Redesigning a nanobody against a DjlA N-terminal domain-containing protein

The target is a Bacteroidales protein containing a co-chaperone DjlA N-terminal domain. Its binding site spans several helices and the loops beside them, mixing acidic and hydrophobic side chains.

Target sequence: MNVILSKQEKYAIVSVLIKIMEADGIIDPHEVEFLDGVLVDLNISEQEMEIIQEYDLGQDIAIIKQLSNEKMNAAKELFIKMAKCDGYADPRELQIISSLA

Starting nanobody: QVQLVESGGGSVQPGGSLRLSCVVSGYTYSIDAIGWFRQVPGKGLEWVSGINLRDDITYYADSVKGRFTISQDNAKNTVYLQMNSLKPEDTAMYYCAAGLRFSRDAGLYAYWGKGTQVTVSS

Predicted complex (target, then binder):
Amino acid sequence: MNVILSKQEKYAIVSVLIKIMEADGIIDPHEVEFLDGVLVDLNISEQEMEIIQEYDLGQDIAIIKQLSNEKMNAAKELFIKMAKCDGYADPRELQIISSLA
Amino acid sequence: QVQLVESGGGSVQPGGSLRLSCVVSGYTYSIDAIGWFRQVPGKGLEWVSGINLRDDITYYADSVKGRFTISQDNAKNTVYLQMNSLKPEDTAMYYCAAGLRFSRDAGLYAYWGKGTQVTVSS
């Protein structure tokens, strides 16, 4: 990810990734490995994860819809990669992604 | 890679005690919850107990409250389930599982041990 994000933008993106992971009620190791790579890349601490897990989807959408086109495209690429971690995108995961359009 | 290894199962008489261990290895950055689940052959998984690793908050199914205690030893990367006053209905394969946050839903745990058998019989 080659854009500079604010703290709130990072938190909203990670919060959406977690919601995509949980959307079909089954989390597998590939999704966790992908999430962990994003957390390292964005320099998210364990303490920040506690904050992020309190974000609701409405808060996430509000922040993400205000992203610049460059930031939005980068975020959408992450969301799609998460949804495809097991080689199959679940309709519930795709529904979350479409709500951000 | 996160790996979980259970131990401490065995056979005991009703009223007896066992202490299960779940040794966690691999990275822990996004993982904050360990749960214990159990399964009787031919039946679904039943949630037993859980712990949040960062804040040490513990959770118990009604069927085990007062008899089971979950705890952790961070120096050993180990979660324990102390099982007291065991009953024949506690007989099951016990699994530890790791996930991002506490849930009673087995599906939200990405990593699972192979299980350890607990048998309570007279």
């Amino acid at each position: 990810m080659n854009v500079i994000l604010s703290k709130q933008e990072k938190y909203a993106i990670v919060s959406v990734l977690i919601k995509i992971m949980e959307a079909d009620g089954i989390i597998d190791p590939h999704e966790v490995e992908f999430l962990d790579g994003v957390l390292v890349d964005l320099n998210i601490s364990e303490q920040e994860m506690e904050i992020i897990q309190e974000y609701d989807l409405g808060q996430d959408i509000a922040i993400i819809k205000q992203l610049s086109n460059e930031k939005m495209n980068a975020a959408k690429e992450l969301f799609i990669k998460m949804a495809k971690c097991d080689g199959y995108a679940d309709p519930r995961e795709l529904q979350i992604i479409s709500s951000l359009a | 890679q996160v790996q979980l290894v259970e131990s401490g199962g065995g056979s005991v008489q009703p009223g007896g005690s066992l202490r299960l261990s779940c040794v966690v290895s691999g990275y822990t950055y996004s993982i904050d919850a360990i749960g214990w689940f159990r399964q009787v052959p031919g039946k679904g998984l039943e949630w037993v107990s859980g712990i949040n690793l960062r804040d040490d908050i513990t959770y118990y199914a009604d069927s085990v409250k007062g008899r089971f205690t979950i705890s952790q030893d961070n120096a050993k990367n180990t979660v324990y389930l102390q099982m007291n006053s065991l009953k024949p209905e506690d007989t099951a394969m016990y699994y530890c599982a790791a996930g991002l946050r506490f849930s009673r839903d087995a599906g939200l745990y990405a990593y699972w041990g192979k299980g350890t058998q607990v048998t309570v019989s007279s």

Both chains are numbered sequentially, without antibody-specific numbering. Every structure and every effect on binding comes from computation rather than experiment. Each round makes replacements in the parent sequence, the best nanobody so far.

Round 1. L108R weakens predicted binding relative to the parent sequence. In CDR3, the leucine rests against target E22, G25 and I27. Arginine might seem suited to the nearby acid, but the variant has no reliable pose to explain the loss.

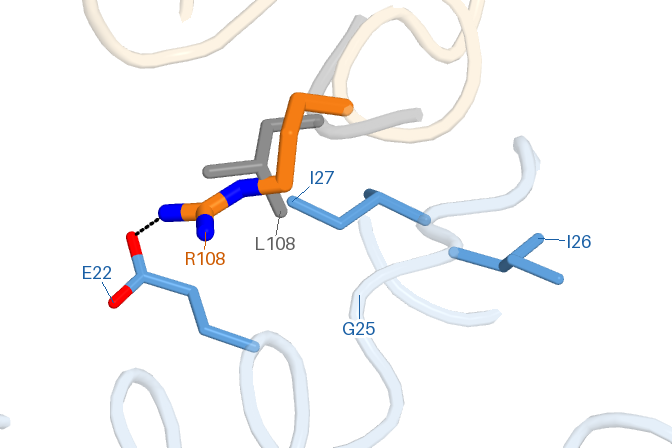
L108R near target E22, G25, I26 and I27, with the old side chain gray, the new one orange and target residues blue. These views use one predicted model apiece and draw its polar contacts as dashes; some don't hold up in repeat predictions, and the text doesn't count them.

Round 2. The predicted affinity of L100F+A110K falls far below the parent's. In CDR3, L100 covers target I18, M21 and L35, while A110 meets target I27 and D28. Both replacements add bulk and may crowd the interface, though no dependable pose emerges.

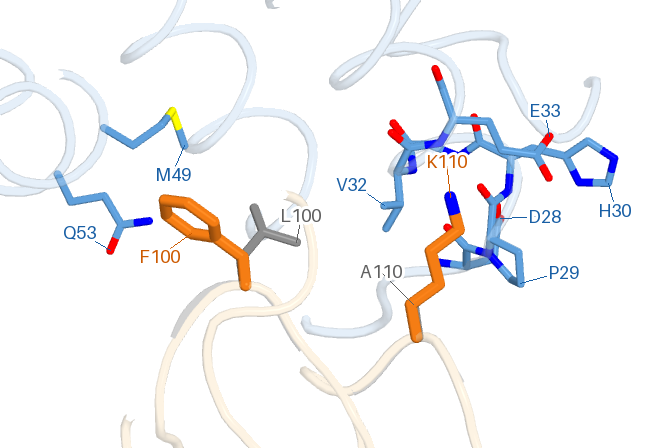
L100F+A110K laid onto the parent's pose, near target D28 to E33, M49 and Q53.

Round 3. The G107R variant is predicted to perform far worse than the parent. This CDR3 glycine forms a backbone-to-backbone hydrogen bond with target I27. The variant cannot be placed with confidence, leaving that bond's fate unknown.

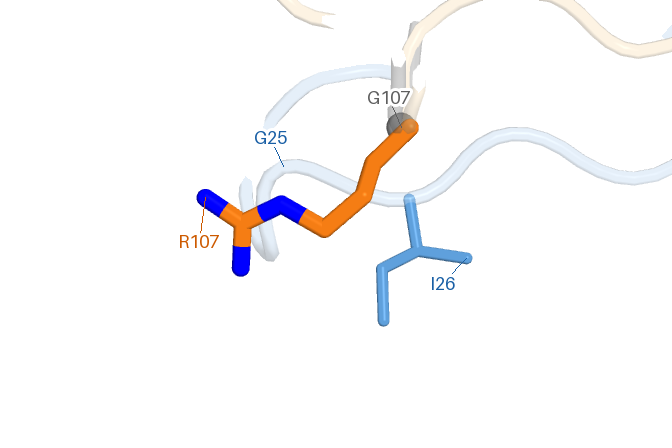
G107R beside target G25 and I26.

Round 4. L100Y+L108V weakens modelled binding. Binder Y100 keeps target I18 and M21, loses L35, reaches I27 and hydrogen-bonds to E22. The shorter V108 only grazes target G25 and I27, and binder R101 leaves target Q53. The lost packing may outweigh the new bond.

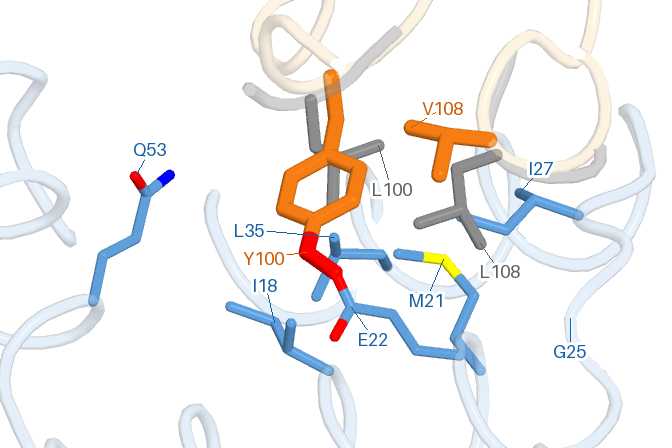
L100Y+L108V among target I18, M21, E22, I27 and Q53.

Round 5. The predicted affinity of Y29I+L108R exceeds the parent's, and both replacements carry forward. In CDR1, Y29 lies against target L39 and hydrogen-bonds to the I44 backbone; isoleucine gives up that bond but contacts both L39 and E46. Binder R108 rests on target G25, binder T28 gains target D36, and binder L100 loses target L35. Since L108R alone was unfavorable, Y29I probably drives the gain, alone or through the pairing.

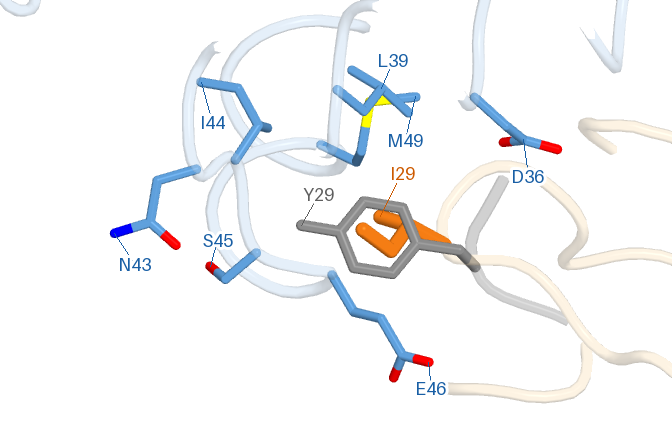
Y29I near target L39, I44 and E46.

Round 6. The A110N variant is predicted to bind far worse than the parent. The alanine nestles against target I27, D28 and P29. A larger, polar side chain may fit poorly there, although the variant's pose is unresolved.

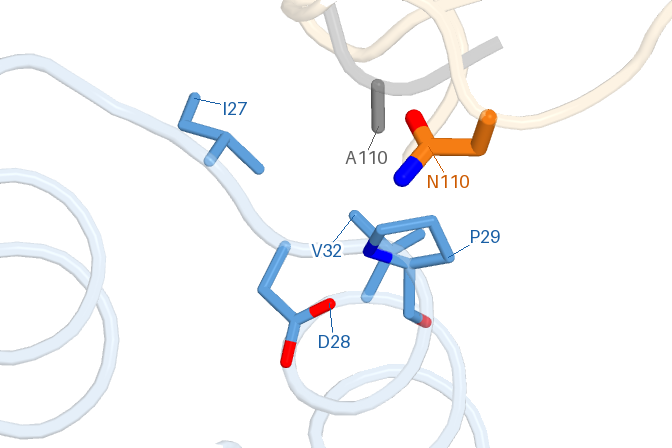
A110N beside target I27, D28, P29 and V32.

Round 7. I29L weakens predicted binding. Leucine touches target L39 and E46 just as isoleucine does, so the contacts do not explain the difference. Isoleucine's branch near the backbone may give a better fit.

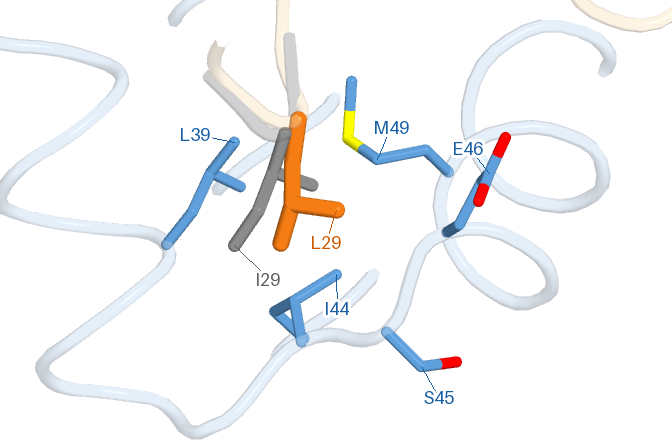
I29L near target L39 and E46.

Round 8. The computed affinity of I29Y+F102L+R104Y+R108L trails the parent's by a wide margin. Two replacements undo round 5, giving up isoleucine at target L39 and E46 and arginine at target G25. The others alter CDR3 residues with no steady target contact. No trustworthy pose results, and the four effects cannot be separated.

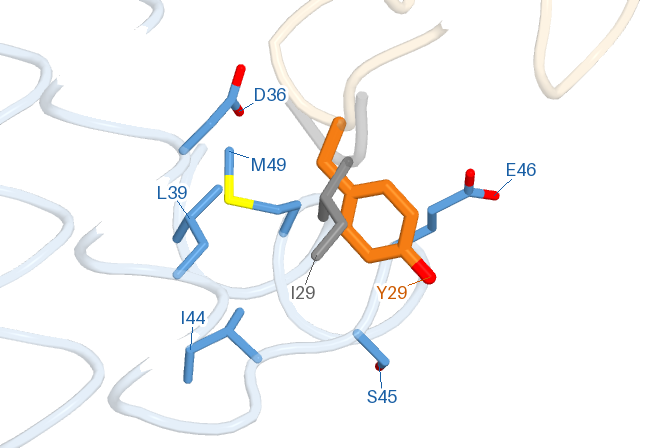
I29Y laid onto the parent's pose, near target L39, I44 and E46.

Round 9. The I29S+G107R variant performs far worse than the parent in prediction. Serine removes most of the hydrophobic side chain facing target L39, while arginine alters the residue bonded to target I27. The pose is uncertain, and either could contribute.

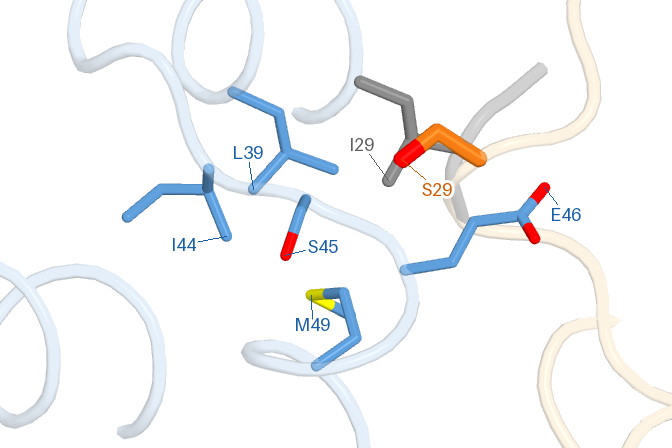
I29S near target L39 and E46.

Round 10. D55R improves predicted binding and joins the parent sequence. This CDR2 aspartate has no steady target contact, and arginine only brushes target E50. With so little contact, the likely benefit is electrostatic: a positive charge replaces a negative one near an acidic surface.

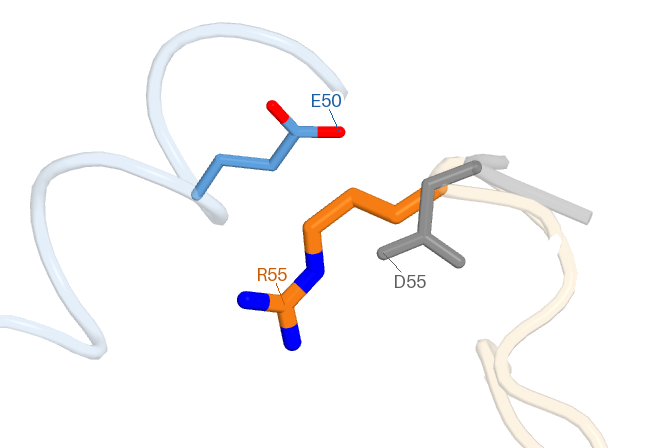
D55R near target E50.

Round 11. The predicted affinity of G107R about equals the parent's, and the parent stays. Arginine preserves the backbone bond to target I27 and adds packing against I26, while binder R101 gains contact with target Q53. The contrast with round 3 suggests that tolerance for this arginine depends on the surrounding sequence.

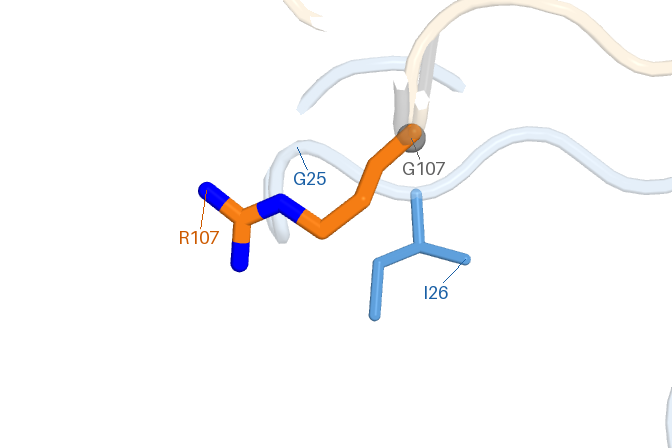
G107R next to target G25 and I26.

Round 12. The S30T+R101I variant is predicted to perform far worse than the parent. In CDR1, threonine packs against target V32, L35 and D36 but loses serine's two hydrogen bonds to D36. In CDR3, isoleucine forfeits arginine's salt bridge with target E22 and scarcely reaches E22 or Q53. Binder L100 trades target M21 for M49, and binder A110 loses target D28. The extra packing apparently cannot replace the polar anchors.

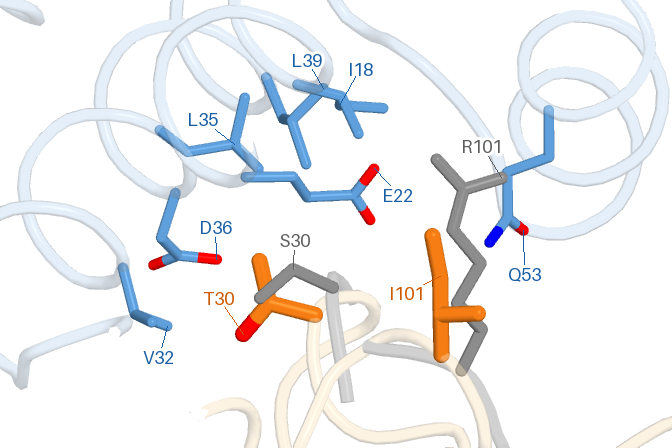
S30T+R101I among target E22, V32, L35, D36 and Q53.

Round 13. I29F+R101F sharply weakens modelled binding. Aromatic rings replace the isoleucine at target L39 and E46 and the arginine paired with target E22. No reliable pose emerges, but phenylalanine cannot form that salt bridge, a plausible part of the loss.

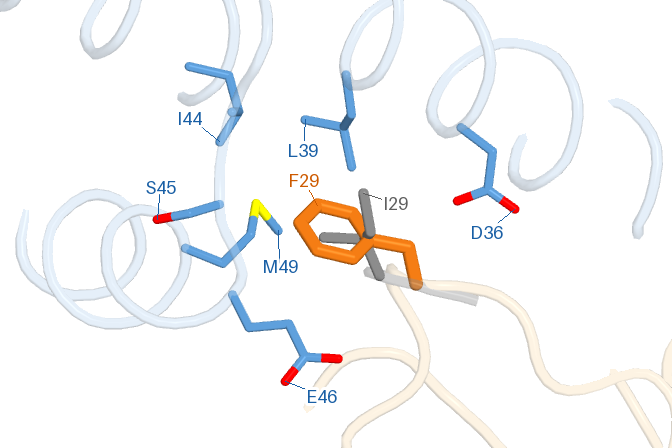
I29F near target D36, L39 and E46.

Round 14. The predicted affinity of Y27R+D32N+L100V+G107R exceeds the parent's, and all four carry forward. Neither CDR1 position had a steady contact; now binder R27 grazes target E46 and binder N32 hydrogen-bonds to target E50. Binder V100 loses target I18, keeps M21 and bonds to Q53 through its own backbone. Binder R107 keeps the bond to target I27 and adds I26. Binder R55, R101 and R108 also gain packing on target E50, E22 and G25, respectively. Greater positive charge may help, but no single replacement can be credited.

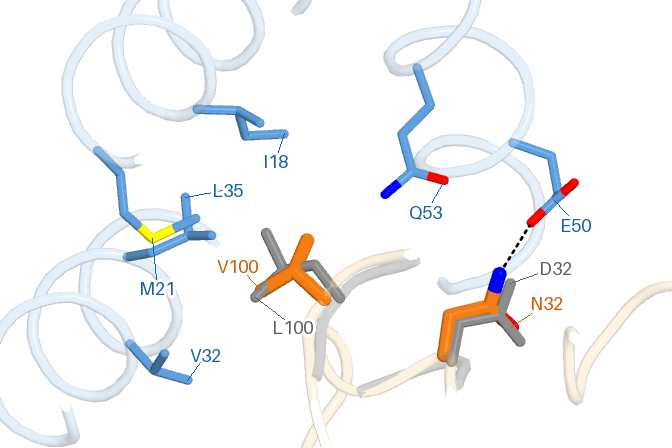
L100V and D32N among target I18, M21, E50 and Q53.

Round 15. The R55I+R107K variant is predicted to bind worse than the parent. Isoleucine still touches target E50 but loses the salt bridge, whereas lysine retains arginine's contacts with target I26 and I27. Binder R108 shifts its packing from target G25 to E22, where binder R101 loses its own. The missing charge at binder position 55 is the likelier cause, though it is not isolated.

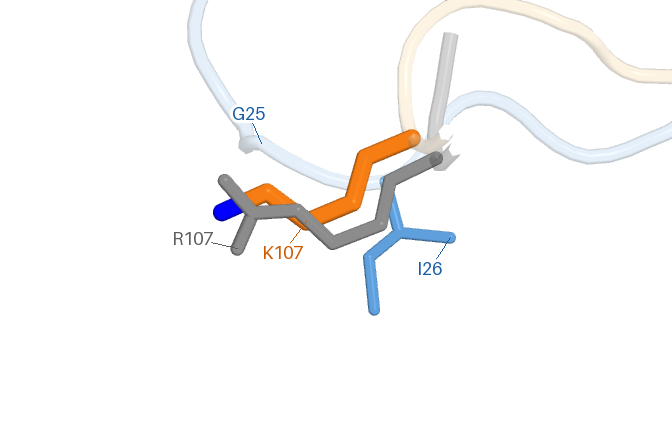
R107K beside target G25 and I26.

Round 16. S30H+R55N+V100Y+R108V greatly weakens predicted binding. The original residues hold target L35 and D36 (S30), E50 (R55), M21 and Q53 (V100), and G25 and the E22 backbone (R108). The variant adds two rings and removes two positive charges, but without a credible pose the cause stays open.

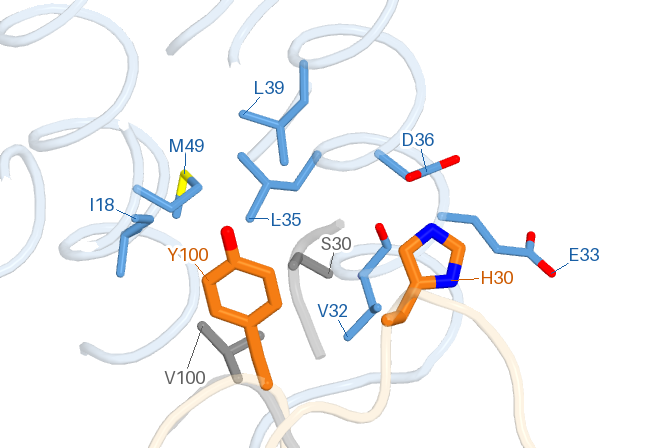
V100Y and S30H near target I18, V32, L35 and D36.

Round 17. The computed affinity of I29P trails the parent's. Isoleucine's packing against target L39 and E46 gives way to glancing contacts with D36, L39 and E46. Proline's compact ring probably covers this patch less well and may constrain CDR1.

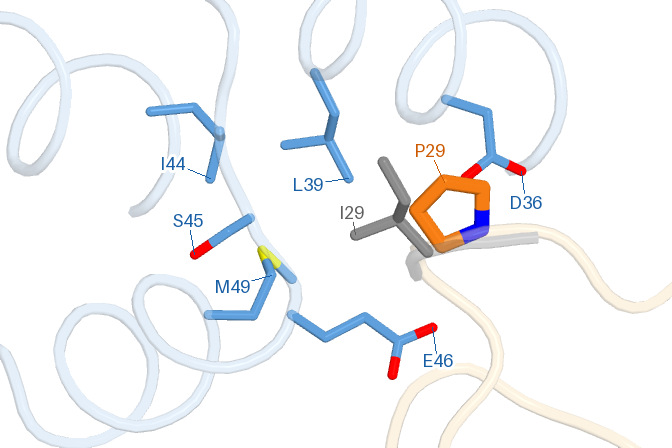
I29P near target D36, L39 and E46.

The best design is the round 14 variant, carrying Y27R+Y29I+D32N+D55R+L100V+G107R+L108R. Its interface is modelled with confidence, and it is predicted to bind far better than the starting nanobody.

Final nanobody: QVQLVESGGGSVQPGGSLRLSCVVSGRTISINAIGWFRQVPGKGLEWVSGINLRRDITYYADSVKGRFTISQDNAKNTVYLQMNSLKPEDTAMYYCAAGVRFSRDARRYAYWGKGTQVTVSS

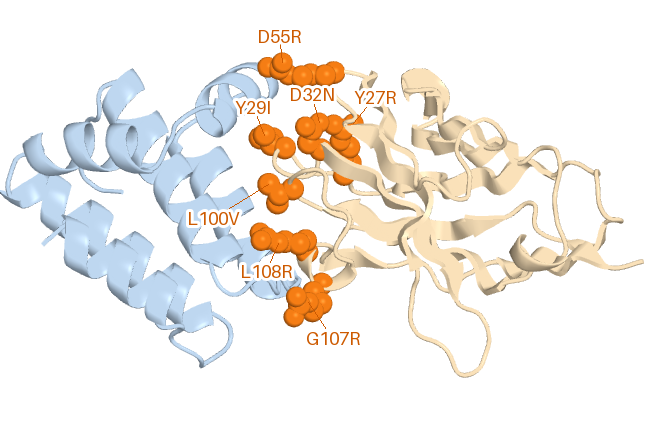
The final complex, with the target pale blue, the binder pale orange and side chains that differ from the start as orange spheres.

For this target, the predictions favor positive charges and hydrogen-bond donors facing its acids. Binder R54 and R55 form salt bridges with target E50, supported by a hydrogen bond from binder N32. Binder R101 pairs with target E22, whose backbone bonds to binder R108, and binder T28 and S30 hydrogen-bond to target D36.

Between these anchors, the predictions favor modest hydrophobic side chains: isoleucine at binder position 29 against target L39 and E46, valine or leucine at 100 against target M21, and alanine at 110 against target I27, D28 and P29. Binder Y111, never varied, covers target P29 and V32. Position 107 bonds to target I27 through the backbone, and its arginine, like that at 108, is tolerated only in some sequence contexts.

The predictions argue against enlarging binder A110, exchanging I29 even for leucine, or restoring an acid at 55. Variants that put rings at 100, replace S30, or remove the charge of R55 or R101 also fare worse, although those replacements were tested only in combinations.